Reading a nanobody's interface with protein apl, step by step

The target is protein apl: MASEIAIIKVPAPIVTLQQFAELEGVSERTAYRWTTGDNPCVPIEPRTIRKGCKKAGGPIRIYYARWKEEQLRKALGHSRFQLVIGA

The starting binder is a nanobody: EVQLVESGGGLVQAGESLRLSCAASGSTSNIQVWGWYRQPPGKQREGVAAIIEEDQLSYAESVKGRFAISKANAKNTVYLQMNSLRPEDTAVYYCKVLKGINLYWGQGTQVTVSS

Backbone model:
């Protein structure tokens, strides 16, 4: 008989900054700080620096499924959960 | 900043029950995981039970069916009901929360189960 395992649903493997903020219940300013601030700790897709600009532009796209799994592993101290992508 | 205070530990006989409490204060909104860890004598800290995203429960295999985690939202308090206690459940039990990118820990409460 299979053991019961917590099922954690995420909407997509990669999400926008706005989606991330909504999913994690933080302000977009906080989400921006975690992805592109002085000490970023949430992984994003690389972005390009446009000609004539000092910093990378374009939308922030977050490796959400990867990051969420890592956060849950830290918080639970065991691997008795499964991430499921989509509805 | 979240502060956590555990209570309810003590000395009990094998087969008895205890209920641990963890009261949270400070910035307690938007907590993703509420949980319990324990550190048995001479061993590393191990996860025991957690509430994930307010609705998913996770238990270590060694406590499943004997322990139950619950939360009183109005009191910002999480509980661990420990039934059918065994000597191997002897440990310091720690409350823990994940808020955003940060983990917060309580100071721990001792549970000793004698045979």
């Amino acid at each position: 008989m299979a053991s019961e395992i917590a099922i954690i649903k995420v909407p997509a493997p990669i999400v926008t900054l706005q989606q991330f903020a909504e999913l994690e219940g933080v302000s977009e300013r906080t989400a921006y700080r975690w992805t592109t601030g002085d000490n970023p700790c949430v992984p994003i897709e690389p972005r390009t620096i446009r000609k004539g600009c000092k910093k990378a532009g374009g939308p922030i796209r977050i490796y959400y499924a990867r990051w969420k799994e890592e956060q849950l592993r830290k918080a639970l101290g065991h691997s008795r959960f499964q991430l499921v992508i989509g509805a | 900043e979240v502060q956590l205070v555990e209570s309810g530990g003590g000395l009990v006989q094998a087969g008895e029950s205890l209920r641990l409490s963890c009261a949270a204060s400070g910035s307690t909104s938007n907590i993703q995981v509420w949980g319990w860890y324990r550190q048995p004598p001479g061993k590393q800290r191990e996860g025991v039970a957690a509430i994930i995203e307010e609705d998913q429960l996770s238990y270590a295999e060694s406590v499943k069916g004997r322990f139950a985690i619950s939360k009183a939202n109005a009191k910002n308090t999480v509980y661990l009901q420990m039934n059918s206690l065994r000597p191997e459940d002897t440990a310091v039990y720690y409350c823990k929360v994940l808020k955003g990118i940060n983990l917060y820990w309580g100071q721990g409460t001792q549970v000793t189960v004698s045979s």

The site combines a strand of the target (A6 to I8), helical residues including E24, W34 and the stretch from W67 to L76, and nearby loops. The nanobody starts with CDR1 near E24, CDR2 along the strand and CDR3 against Q71 and A75. Numbering runs sequentially along each chain, not by an antibody scheme. All structures and binding effects here are model predictions, and none is an experimental finding.

Would one anticipate I52→L binding less well than the starting design? Yes, weaker binding is predicted. In CDR2, I52 rests against the target's I8 and L76, and with leucine the model cannot place the binder reliably. The two side chains are equally large and greasy, so shape probably matters here.

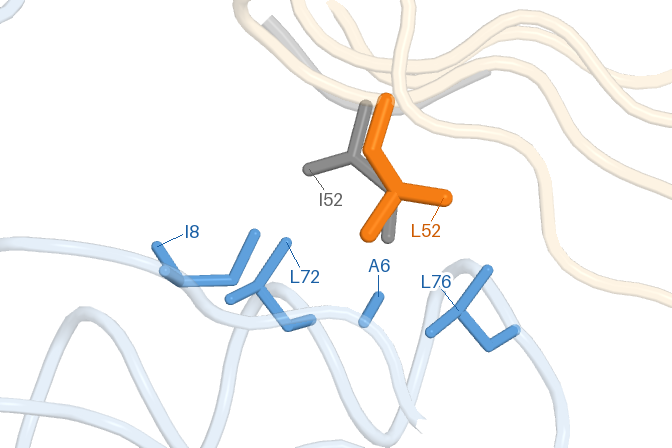
I52→L near I8 and L76, with the old side chain gray, the new one orange and target residues blue. These views use one predicted model apiece and draw its polar contacts as dashes; a bond that most other predictions lack is treated as absent in the text.

Is G100→V worth synthesizing for tighter binding? Likely yes, as it is predicted to bind better. This CDR3 glycine offers only a backbone hydrogen bond to the target's Q71. Valine trades that for packing against the target's W34 and W67, plausibly covering their nonpolar rings. This variant becomes the running best.

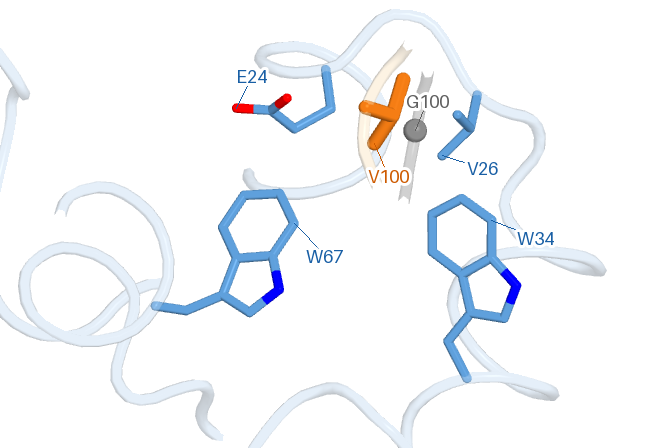
G100→V beside the target's W34 and W67.

Up, down or flat: where does I52→R send binding? Far down, in the prediction. No dependable pose emerges, and a long, charged arginine seems a poor partner for the target's hydrophobic I8 and L76.

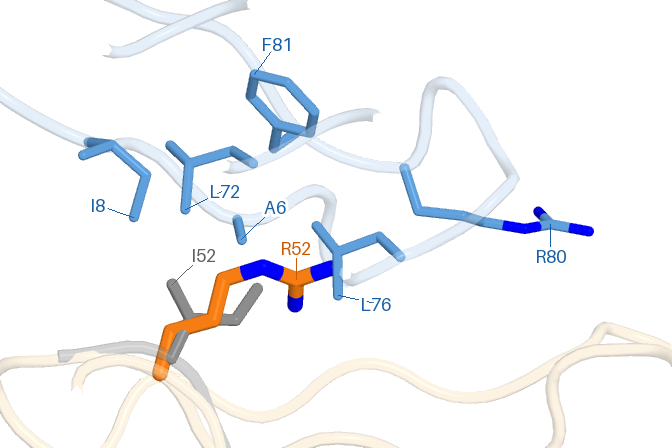
I52→R overlaid on the earlier design's pose, near the target's I8, L76 and R80.

Is L98→Q likely to gain or lose affinity? It is likely to lose some. In CDR3, L98 lies against the target's Q71 and A75. Glutamine keeps both contacts and adds a hydrogen bond to the Q71 backbone, which perhaps fails to repay the cost of taking a polar group out of water.

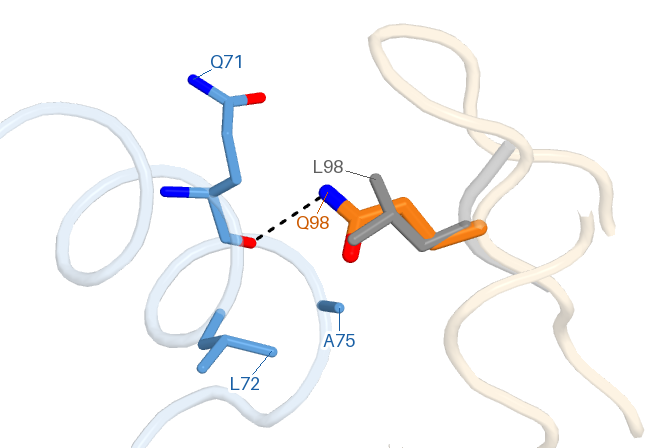
L98→Q with the target's Q71, L72 and A75.

Does E53→D make the binder less sticky? Yes, it is modelled as less sticky. E53 in CDR2 forms a salt bridge with the target's K68 and leans on I8. Aspartate loses the bridge and only grazes I8, suggesting that the same charge on a side chain one carbon shorter cannot reach.

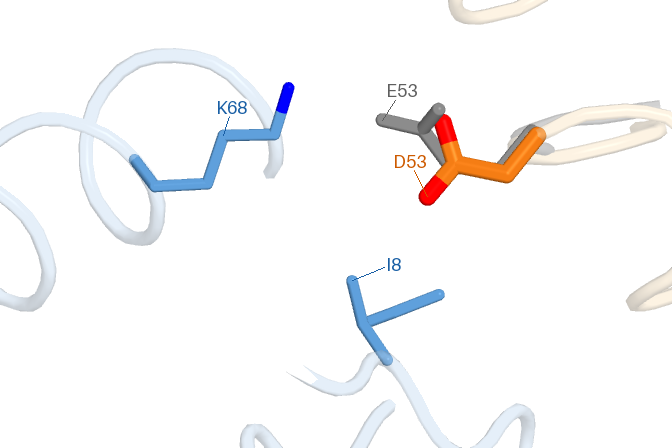
E53→D with the target's I8 and K68.

Is Q32→Y tolerated without loss of affinity? No, a large loss is predicted. Q32 in CDR1 hydrogen bonds to the target's E24, while the tyrosine variant has no trustworthy placement. A rigid ring may fit badly where a slender polar chain sits.

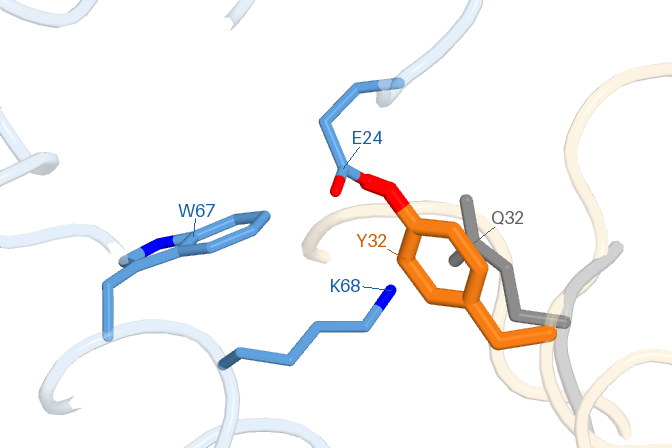
Q32→Y near the target's E24, W67 and K68.

Should we expect I52→A to bind less well than the running best? Yes, much weaker binding is expected. The model finds no convincing pose, and a methyl group presumably cannot cover the target's I8 and L76. Isoleucine has now outdone a smaller, a charged and a differently branched replacement.

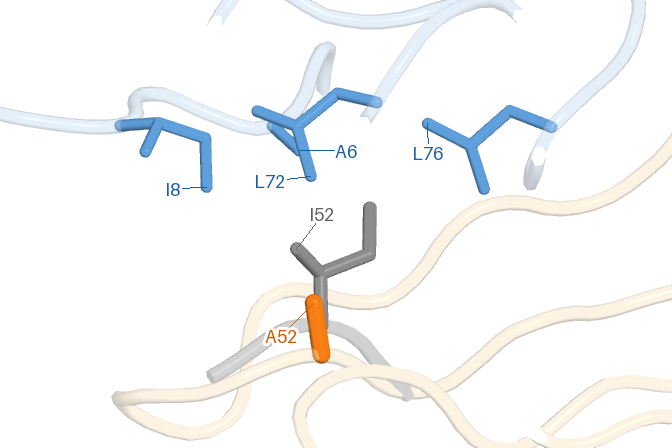
I52→A overlaid on the earlier design's pose, near the target's I8 and L76.

Would K96→W be worth making for a tighter grip? No, it probably binds far worse. K96 in CDR3 touches the target's A75 and hydrogen bonds to its backbone. Tryptophan leaves the binding geometry uncertain, possibly because its double ring is too bulky here.

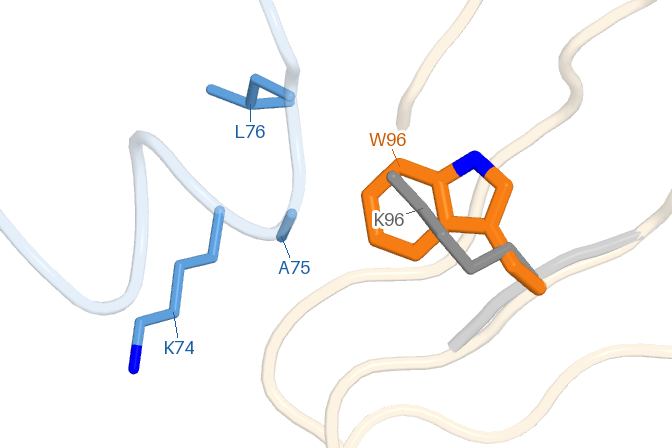
K96→W overlaid on the earlier design's pose, near the target's K74, A75 and L76.

Does V100→Y move binding up, down or nowhere? The prediction goes sharply down. Valine nestles against the target's W34 and W67, but with tyrosine the model cannot settle on a complex. Aromatic partners might seem to invite another ring, yet there may be room only for something compact.

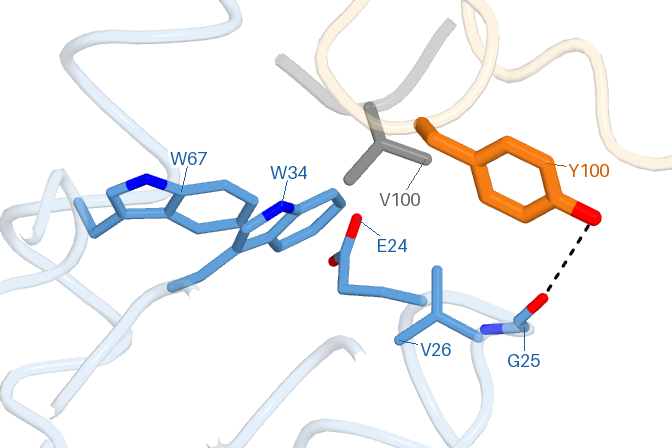
V100→Y among the target's E24, V26, W34 and W67.

Do Y59→E and L98→R together gain or lose affinity? They are predicted to lose a great deal. Beforehand, Y59 in CDR2 just brushes the target's R80, and L98 sits on Q71 and A75. With both charges introduced, no reliable pose remains, and neither substitution can be blamed individually.

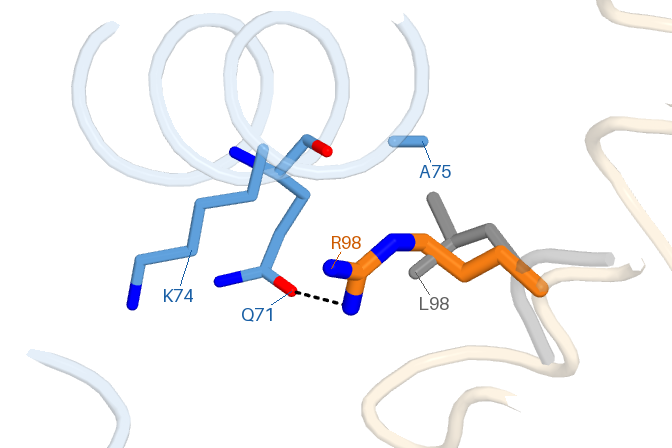
L98→R near the target's Q71, K74 and A75.

With I101→Y, does the binder become less sticky? Yes, far less so in the model. In the running best, this CDR3 isoleucine joins V100 against the target's W34 and W67. Tyrosine yields no credible arrangement, hinting again that this patch prefers aliphatic side chains to a large ring.

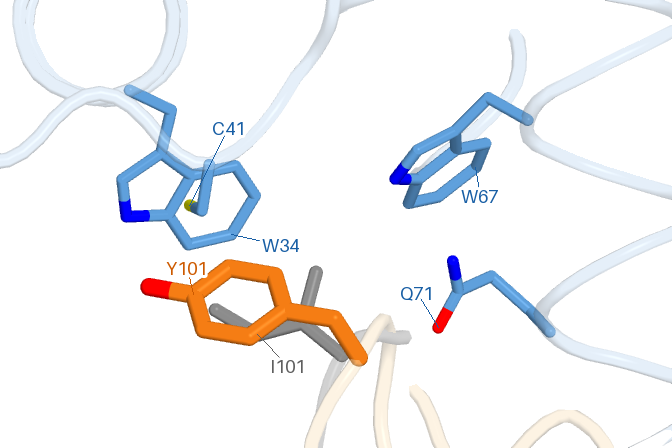
I101→Y near the target's W34, C41 and W67.

Can the binder take L98→Y without losing affinity? No, computed binding falls steeply. Leucine's fit against the target's Q71 and A75 gives way to an uncertain pose. Taken with the glutamine result, this suggests a spot for a medium-sized, nonpolar side chain.

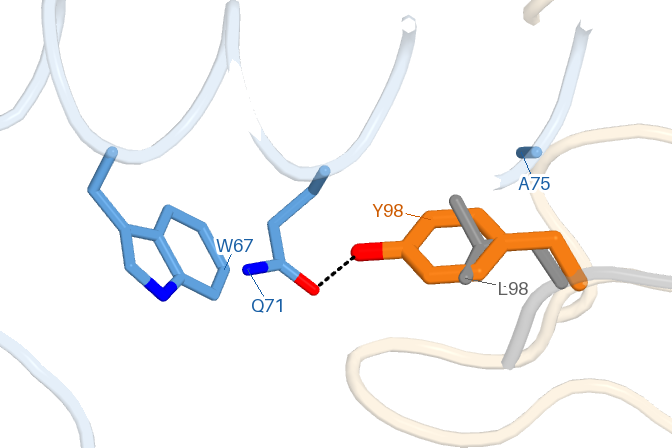
L98→Y near the target's W67, Q71 and A75.

Would one anticipate K96→H binding less well than the running best? No, better binding is anticipated. Histidine gives up lysine's hydrogen bond to the target's A75 backbone and touches that residue only lightly, while the binder's I101 gains a backbone hydrogen bond to the target's K74. The local contacts do not explain the gain, though a compact, mostly neutral residue may let CDR3 settle better. This is the new running best.

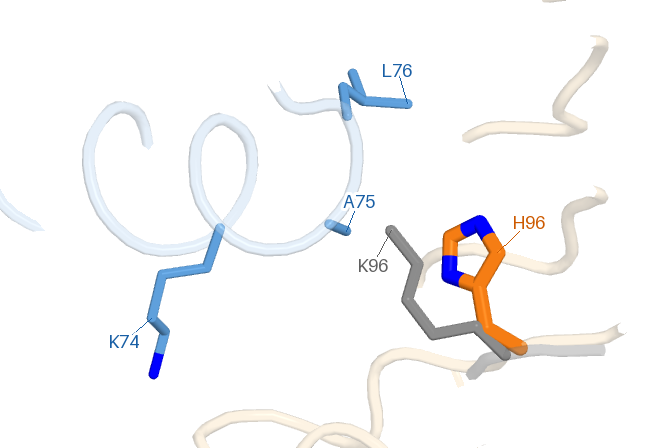
K96→H with the target's K74, A75 and L76.

Is V100→A worth synthesizing if the goal is tighter binding? No, it is predicted to bind far worse. Alanine keeps the target's W34 but loses W67. Elsewhere, the binder's L98 and I101 pick up L72 and C41, but N30 loses its hydrogen bond to G25, I101 its bond to K74, and L103 its packing against K74. Shrinking one side chain appears to shift the wider interface.

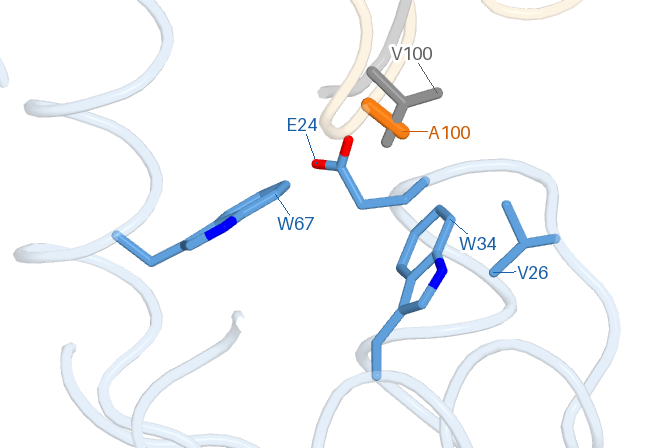
V100→A beside the target's W34 and W67.

Up, down or flat for L57→F combined with L103→Q? Down, the model predicts. Position 57 in CDR2 only skims the target's A6 with either residue. In CDR3, glutamine largely gives up L103's packing against the target's K74 and A75. The binder's S58 gains a hydrogen bond to R80, while Y37 loses one to G77 and I101 one to K74. The lost packing is a plausible cause, but this step cannot separate the substitutions.

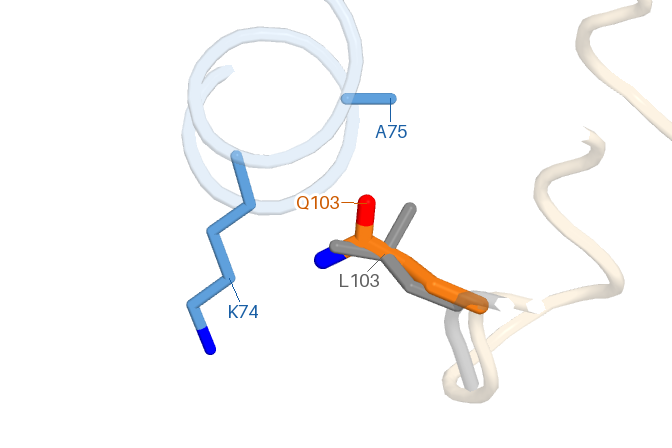
L103→Q with the target's K74 and A75.

Is the reversion V100→G likely to gain or lose affinity? A large loss is likely. Glycine recovers its backbone hydrogen bond to the target's Q71 but abandons both tryptophans. The binder's I101 gains contact with C41 yet loses its bond to K74, and framework Y37 loses one to the A75 backbone. Valine's advantage therefore holds with H96 in place too.

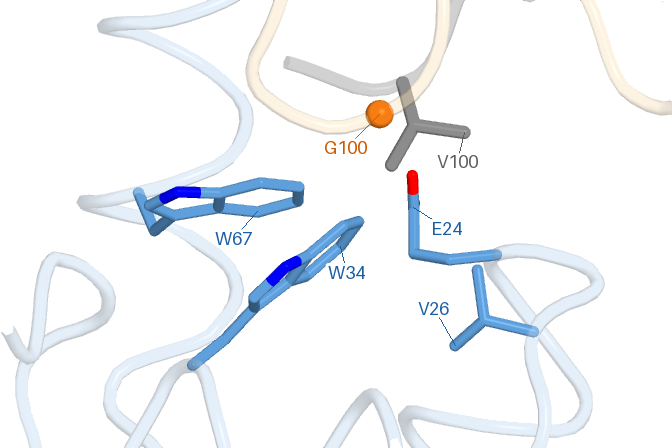
V100→G near the target's W34 and W67.

Do N30→T and Q32→K make the binder less sticky? No, it is predicted to become stickier. In CDR1, threonine stays against the target's G25 but drops asparagine's hydrogen bond to that backbone. Q32 by now makes only glancing contact with the target's E24 and K68, whereas lysine lies along E24 and hydrogen bonds to its backbone. The binder's V100 also gains contact with E24. A positive charge may suit this acidic neighborhood, although no salt bridge is modelled and the credit belongs to the pair. Both substitutions are kept.

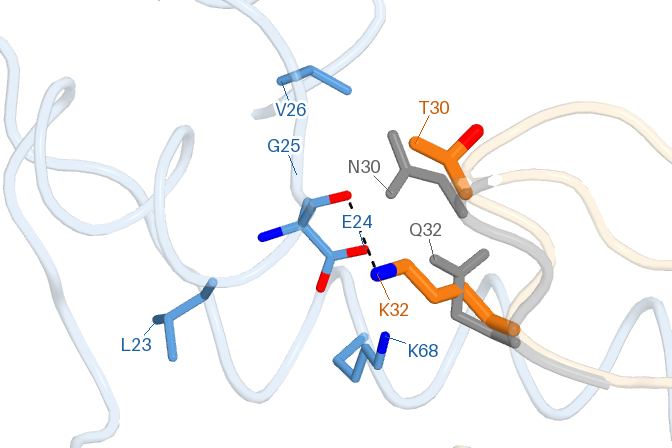
Q32→K and N30→T near the target's E24, G25 and K68.

The best design overall carries N30→T, Q32→K, K96→H and G100→V. It is predicted to bind far better than the start, with a confidently modelled interface.

Its sequence is: EVQLVESGGGLVQAGESLRLSCAASGSTSTIKVWGWYRQPPGKQREGVAAIIEEDQLSYAESVKGRFAISKANAKNTVYLQMNSLRPEDTAVYYCHVLKVINLYWGQGTQVTVSS

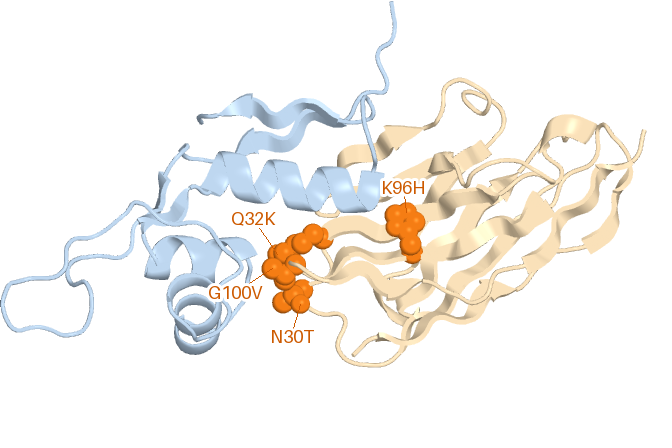
The final complex, with the target pale blue, the binder pale orange and side chains that differ from the start as orange spheres.

For this target, the predictions favor closely fitted aliphatic side chains at the heart of the interface: the binder's I52 on I8 and L76, L98 on Q71 and A75, and V100 and I101 on W34 and W67. L103 on K74 and A75 may belong with them, though it was changed only in a pair. Around that core, they favor a glutamate at 53, long enough to reach the target's K68, histidine at 96 near A75, and T30 with K32 beside G25 and E24. They disfavor tyrosine at 32, 98, 100 or 101, tryptophan at 96, anything smaller than valine at 100, glutamine at 98, and leucine, alanine or arginine at 52.